Fitting a nanobody to an archaeal DUF3795 protein

The surface this nanobody covered on its target, an archaeal DUF3795 domain-containing protein, was mostly helical, with a few adjoining loops. It mixed greasy tryptophan, leucine and isoleucine side chains with acidic and basic ones.

Target sequence: MAEAIAYCGLDCSKCDAFIATQTEDLERMEQIAERWTRELGAQFTAQDTVCGGCLSSRISGWCQRICLIRPCAEKRGVETCAHCSDYQCEKLERFLSDEPKAREYLEATKKSLLDTN

Starting nanobody: QVQLAESGGGLVQAGGSLRLSCAASGRTSHLTAMGWFRQAPGKERDFVAGIYTYTGYTYYADSVKGRFTITRDNYKNTLYLQMDSLKPEDTAVYYCKGVRFTHGGDISEIVWGQGTLVTVSS

Predicted structure:
Amino acid sequence: MAEAIAYCGLDCSKCDAFIATQTEDLERMEQIAERWTRELGAQFTAQDTVCGGCLSSRISGWCQRICLIRPCAEKRGVETCAHCSDYQCEKLERFLSDEPKAREYLEATKKSLLDTN
Amino acid sequence: QVQLAESGGGLVQAGGSLRLSCAASGRTSHLTAMGWFRQAPGKERDFVAGIYTYTGYTYYADSVKGRFTITRDNYKNTLYLQMDSLKPEDTAVYYCKGVRFTHGGDISEIVWGQGTLVTVSS
Repeated sequence: MAEAIAYCGLDCSKCDAFIATQTEDLERMEQIAERWTRELGAQFTAQDTVCGGCLSSRISGWCQRICLIRPCAEKRGVETCAHCSDYQCEKLERFLSDEPKAREYLEATKKSLLDTN
Repeated sequence: QVQLAESGGGLVQAGGSLRLSCAASGRTSHLTAMGWFRQAPGKERDFVAGIYTYTGYTYYADSVKGRFTITRDNYKNTLYLQMDSLKPEDTAVYYCKGVRFTHGGDISEIVWGQGTLVTVSS
């Protein structure tokens, strides 16, 4: 539930690597790694797809190599990007341009934080 | 829409050097990774070098490590491949590739350039 929502508002429960990890689906992990290897050229193994979610101590090799949002959020100690004083920073907006549900989540979170009722 | 255009290919003697360029245009800020692939006659397209555009992390096929260097100029939106100590087996059409990779490992866009021929004579 809460731990399935990333710092950037993405729902990890819909992420292929997260799902494969939660269901212990080795065949799915191998398929994900093969696709990553084919498209990126770097060698990925099924083990590289293991992901306990953005807030967990175990994130996938994809997240380790590509994501700038998680390291920033952790360094700043924010609960989500909506909690950050630099909310809607360039790197977050670049990501959210194609992630409308993640944006919706963060906007709702921001509104909730600003409400004084 | 991203468009990629390679240049810099040509004929070079073994031991020589070439620098390939890949000019990117359009919605390039969304590309998560870029790289070079090559296809020798009668063979499948093989990975050469890649770069994660957000972090700048670079990675290489074993056959080119120490000889090739991938770099990116963010201001010019241009990807480079410096190829040193060239061998006849490096002869191939070299393709620039861009990938938009969303959070969670979903690949939402793949774009290729037209290719540029590199011929290395012995």

Nothing here was measured: every structure and outcome came from computation. Residues are numbered sequentially along each chain, not by an antibody scheme. Each trial made substitutions in the current lead, the best binder up to that point.

1. Arginine 27 to tyrosine replaced a CDR1 residue that formed a salt bridge with target Asp98. The variant scored about level with the starting design and was not kept. The tyrosine found no lasting partner, suggesting that this bridge was dispensable.

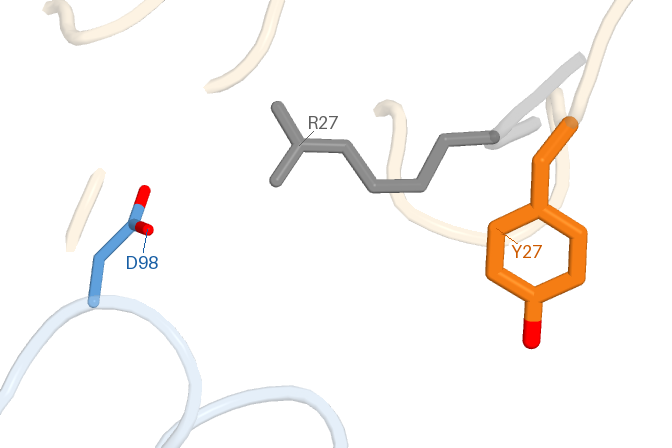
Arginine 27 to tyrosine near target Asp98, with the old side chain gray, the new one orange and target residues blue. These views use one predicted model apiece and draw its polar contacts as dashes; some don't hold up in repeat predictions, and the text doesn't count them.

2. Lysine 97 to histidine and aspartate 106 to glutamine both altered CDR3. The lysine had a salt bridge to target Glu39, while the aspartate grazed Arg35. The pair scored below the current lead. Histidine hydrogen-bonded to Glu39 without the charge pairing, a plausible cost, and glutamine only brushed the target.

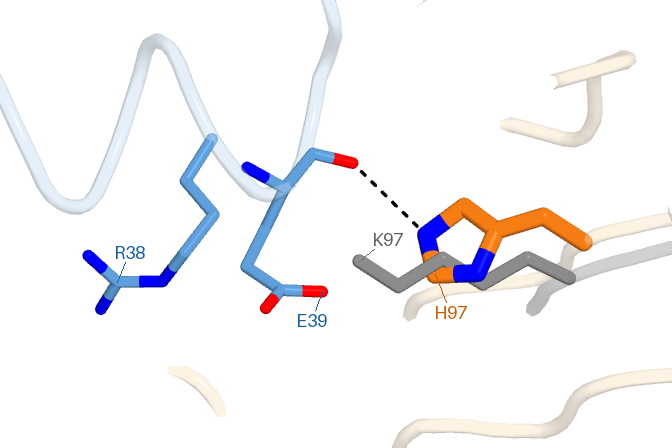
Lysine 97 to histidine, with target Arg38 and Glu39.

3. Tyrosine 54 to phenylalanine changed a CDR2 ring lying against target Leu68 and Arg94, and threonine 102 to leucine changed a CDR3 residue skimming Trp62 and Glu99. The result was roughly a tie, so the current lead stayed. Phenylalanine kept the same packing, so the hydroxyl probably added little.

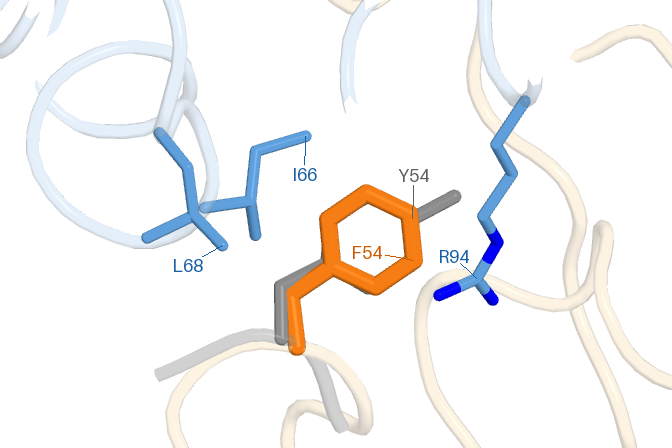
Tyrosine 54 to phenylalanine, with target Ile66, Leu68 and Arg94.

4. Threonine 32 to tyrosine enlarged a CDR1 residue that scarcely reached target Ile66. This scored far above the current lead and replaced it. The ring rested on Ile66, apparently filling space that threonine left empty. Elsewhere, binder His30 gained a hydrogen bond to the backbone of target Phe95, and binder Val99 met target Leu40.

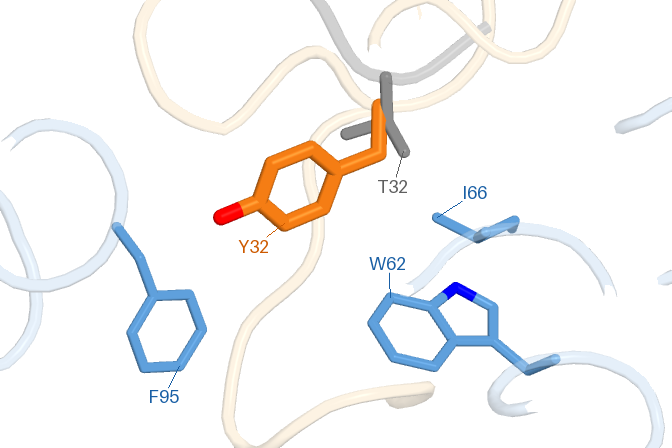
Threonine 32 to tyrosine, with target Trp62, Ile66 and Phe95.

5. Valine 99 to alanine and aspartate 106 to serine shortened CDR3 side chains. The valine touched target Leu40, and the aspartate now hydrogen-bonded to the backbone of target Asp16. The design scored below the current lead. Both smaller residues hardly reached those partners, and either loss could have been responsible.

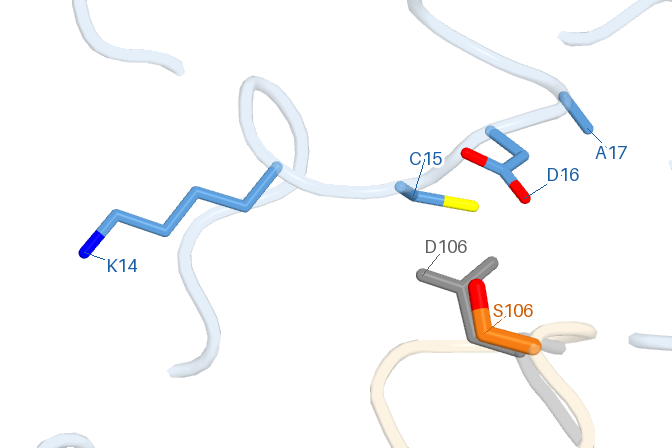
Aspartate 106 to serine, with target Lys14 through Ala17.

6. Tyrosine 52 to lysine replaced a CDR2 ring that leaned on target Arg65 and Ile66. It scored far below the current lead. The binder could not be placed reliably, so its contacts were unknown, though trading a ring for a positive charge beside an arginine was plausibly unfavorable.

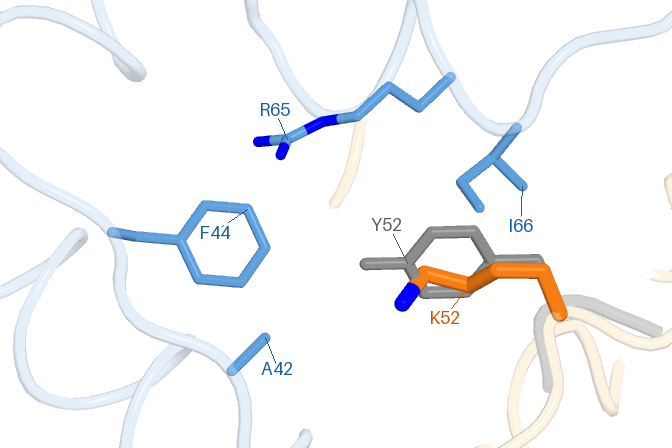
Tyrosine 52 to lysine, with target Ala42, Phe44, Arg65 and Ile66.

7. Tyrosine 59 to glutamine in CDR2 came with glycine 104 to isoleucine in CDR3. The tyrosine covered target Leu40 and Ala42 and hydrogen-bonded to the Leu40 backbone; the glycine grazed Leu10 and Trp62. Together they scored far below the current lead. Glutamine retained only Ala42, isoleucine made glancing contacts, and CDR3 lost hydrogen bonds to target Trp36 and Asp16. Both the missing ring and a disturbed loop may have contributed.

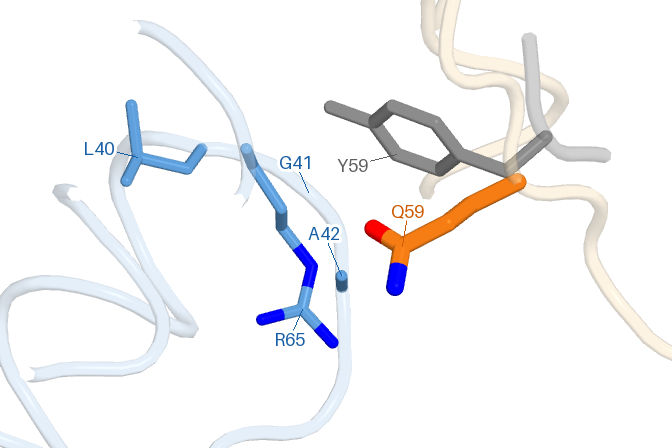
Tyrosine 59 to glutamine, with target Leu40, Gly41, Ala42 and Arg65.

8. Tyrosine 54 to leucine and tyrosine 59 to serine removed the rings lying on target Leu68 and Arg94, and on Leu40 and Ala42, respectively. The variant scored far below the current lead. Leucine held only Leu68, and serine merely brushed Gly41. Lost packing and the lost hydrogen bond to Leu40 were likely causes.

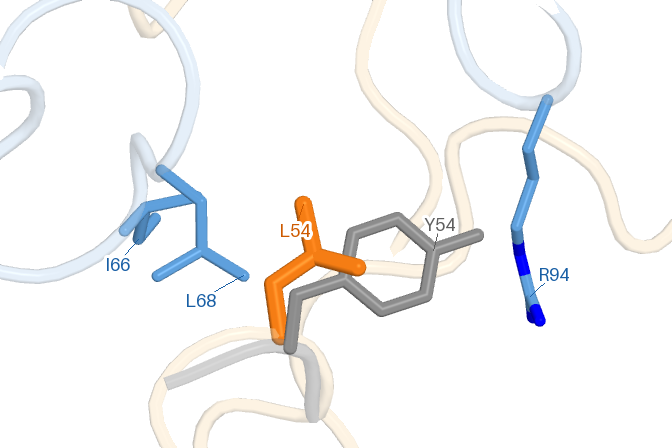
Tyrosine 54 to leucine, with target Ile66, Leu68 and Arg94.

9. Tyrosine 52 to aspartate replaced the ring on target Arg65 and Ile66, while glycine 105 to phenylalanine changed a CDR3 residue whose backbone hydrogen-bonded to target Trp36. This combination scored below the current lead. Aspartate formed a salt bridge with Arg65, and phenylalanine settled against Cys63, Ile66 and Cys67. These gains apparently did not repay losing the tyrosine and the Trp36 bond.

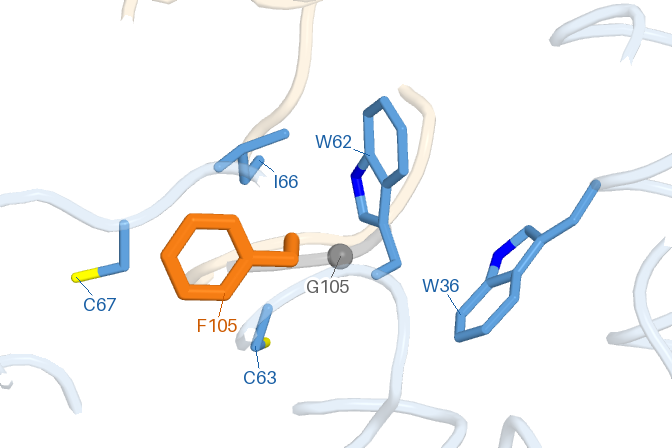
Glycine 105 to phenylalanine, with target Trp36, Trp62, Cys63, Ile66 and Cys67.

10. Threonine 55 to tyrosine enlarged a CDR2 residue touching target Leu68, and isoleucine 107 to threonine shrank a CDR3 residue nestled against Arg35, Trp36 and Glu39. The design scored far below the current lead. Tyrosine spread across target Arg65 through Leu68, but threonine made no stable contact and binder Lys97 lost its salt bridge. The losses around target Glu39 probably outweighed the added packing.

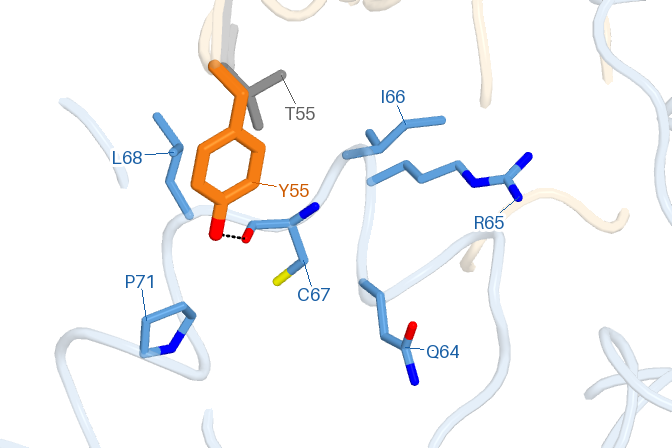
Threonine 55 to tyrosine, with target Gln64 through Leu68 and Pro71.

11. Phenylalanine 101 to tyrosine added a hydroxyl to a CDR3 ring contacting target Leu40 and Trp62. That substitution scored far below the current lead. The ring kept Trp62 but lost Leu40, and binder Asp106 lost its hydrogen bond to target Asp16. This greasy site seemed to suit a longer, polar-tipped side chain poorly.

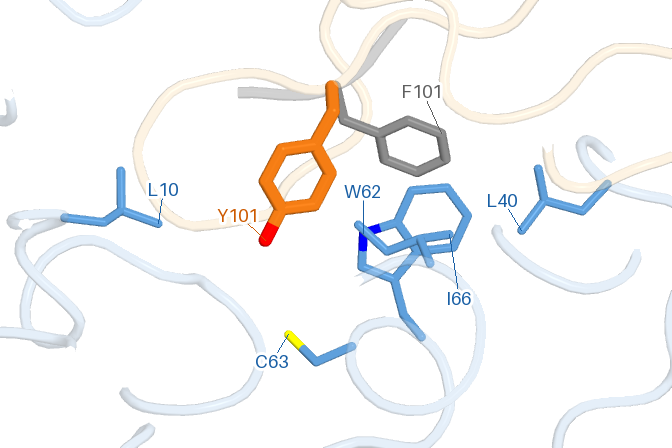
Phenylalanine 101 to tyrosine, with target Leu10, Leu40, Trp62, Cys63 and Ile66.

12. Serine 29 to tryptophan replaced a CDR1 hydrogen-bond partner of target Ser97, and lysine 97 to alanine removed the binder's charge at target Glu39. The pair scored far below the current lead. No dependable arrangement of the complex emerged, so contacts could not show whether added bulk or lost charge was to blame.

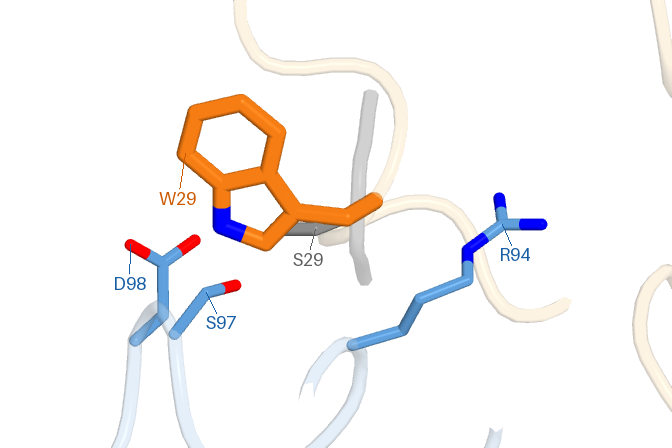
Serine 29 to tryptophan, with the variant laid onto the earlier pose beside target Arg94, Ser97 and Asp98.

13. Serine 29 to asparagine and phenylalanine 101 to leucine changed the residue bonded to target Ser97 and the ring on Leu40 and Trp62. Scoring above the current lead, this design took its place. Asparagine preserved the hydrogen bond and leucine kept Trp62, while binder His103 gained a backbone hydrogen bond to that tryptophan and binder Tyr52 moved against it. A smaller nonpolar residue may have let its neighbors close in, though neither substitution was tested alone.

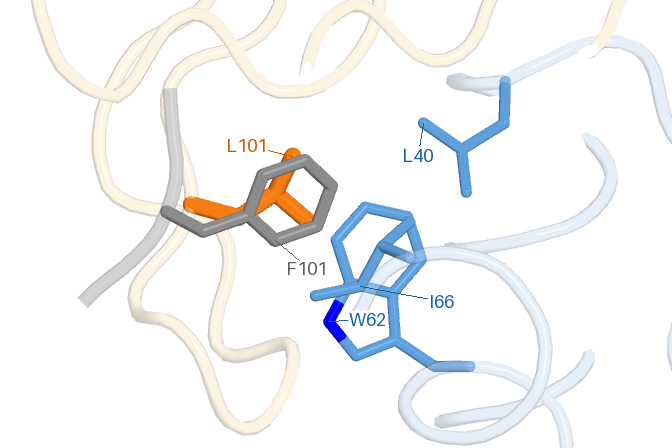
Phenylalanine 101 to leucine, with target Leu40, Trp62 and Ile66.

14. Tyrosine 32 to valine removed a ring now resting on target Trp62, and glycine 104 to phenylalanine added one where the loop skimmed Cys15, Trp36, Trp62 and Cys63. The variant scored far below the current lead. Valine scarcely reached Ile66, and phenylalanine lay against Lys14. Lost CDR1 packing or a crowded CDR3 could explain the drop.

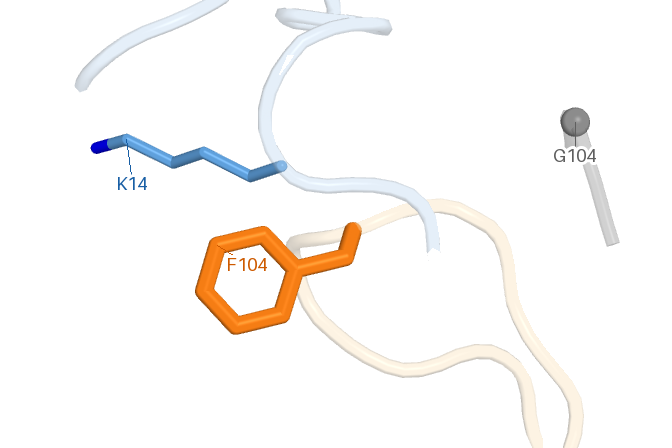
Glycine 104 to phenylalanine near target Lys14, with the old binder laid onto the new pose.

15. Tyrosine 32 to leucine and tyrosine 59 to serine took away the rings on target Trp62 and on Leu40 and Ala42. This scored far below the current lead. The binder's placement was too uncertain to read contacts from, but the result agreed with earlier trials that removed either tyrosine.

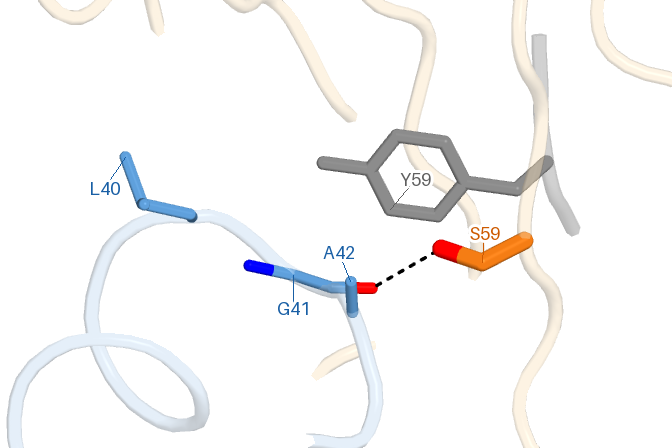
Tyrosine 59 to serine, with target Leu40, Gly41 and Ala42.

16. Threonine 53 to glutamate put an acid at a CDR2 position that lightly touched target Arg94. It scored about even with the current lead and was not carried forward. Glutamate made no persistent contact, so a nearby opposite charge was apparently not enough.

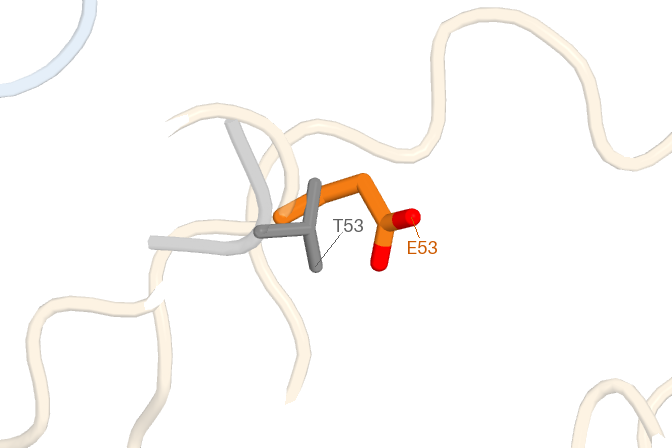
Threonine 53 to glutamate, with no target residue close enough to draw.

17. Tyrosine 52 to phenylalanine stripped the hydroxyl from a ring against target Trp62, Arg65 and Ile66. The design scored below the current lead. The ring exchanged Trp62 for Leu40, and binder Asp106 let go of target Asp16. The hydroxyl may have helped position the ring, although it had shown no hydrogen bond to the target.

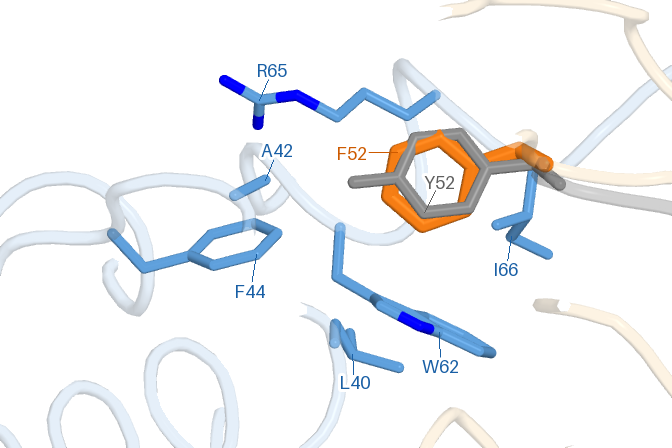
Tyrosine 52 to phenylalanine, with target residues including Leu40, Trp62, Arg65 and Ile66.

18. Tyrosine 54 to glutamate came with aspartate 106 to asparagine. The tyrosine lay on target Leu68 and Arg94 and hydrogen-bonded to the Lys91 backbone; the aspartate bonded to the backbone of target Asp16 despite their like charges. The pair scored above the current lead and was kept. Glutamate formed a salt bridge with Arg94, and neutral asparagine bonded to the Lys14 and Asp16 backbones. Better charge matching at either site probably helped.

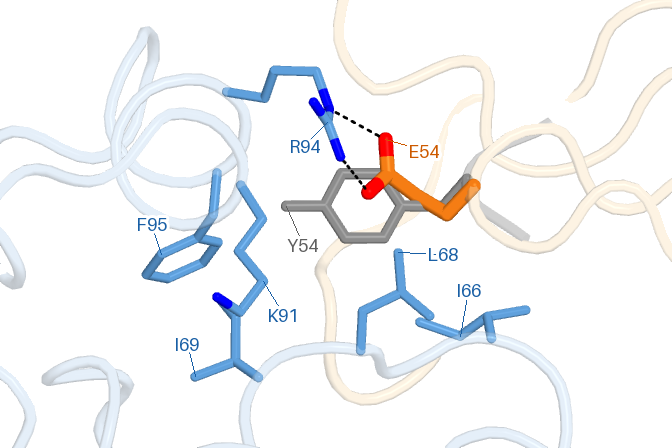
Tyrosine 54 to glutamate, with target residues including Leu68, Lys91 and Arg94.

That design was the best overall and scored far above the start, with a confidently predicted interface. It carried the new residues Asn29, Tyr32, Glu54, Leu101 and Asn106.

Final nanobody: QVQLAESGGGLVQAGGSLRLSCAASGRTNHLYAMGWFRQAPGKERDFVAGIYTETGYTYYADSVKGRFTITRDNYKNTLYLQMDSLKPEDTAVYYCKGVRLTHGGNISEIVWGQGTLVTVSS

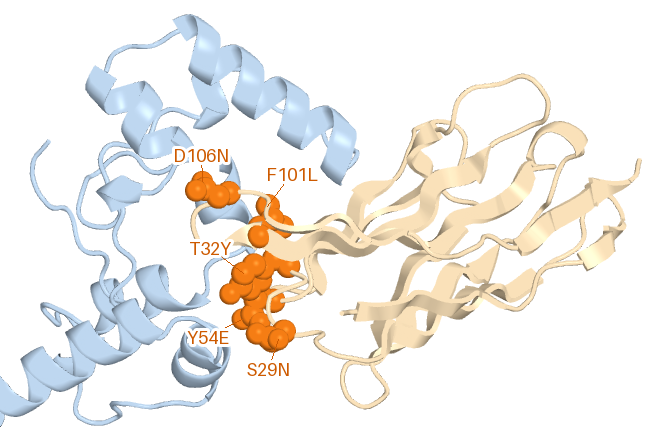
The final complex, with the target pale blue, the binder pale orange and side chains that differ from the start as orange spheres.

The predictions favored a binder that surrounded target Trp62 and Ile66, with tyrosines at binder positions 32 and 52, a nonpolar residue at 101 and His103 alongside. Tyr32 was the only gain traced to a single substitution. Along target Arg35 to Ala42, they favored keeping binder Tyr59 for its ring and hydrogen bond, Lys97 for its charge, and Val99 and Ile107 for packing, although that evidence came from paired substitutions. They also favored an acid at 54 facing target Arg94 together with a neutral asparagine at 106 beside target Asp16.

The changes to avoid, by these predictions, were replacing binder Tyr52, putting tyrosine at 101 and, less certainly, adding bulk at glycines 104 and 105. New contacts elsewhere often failed to make up for disturbing these positions.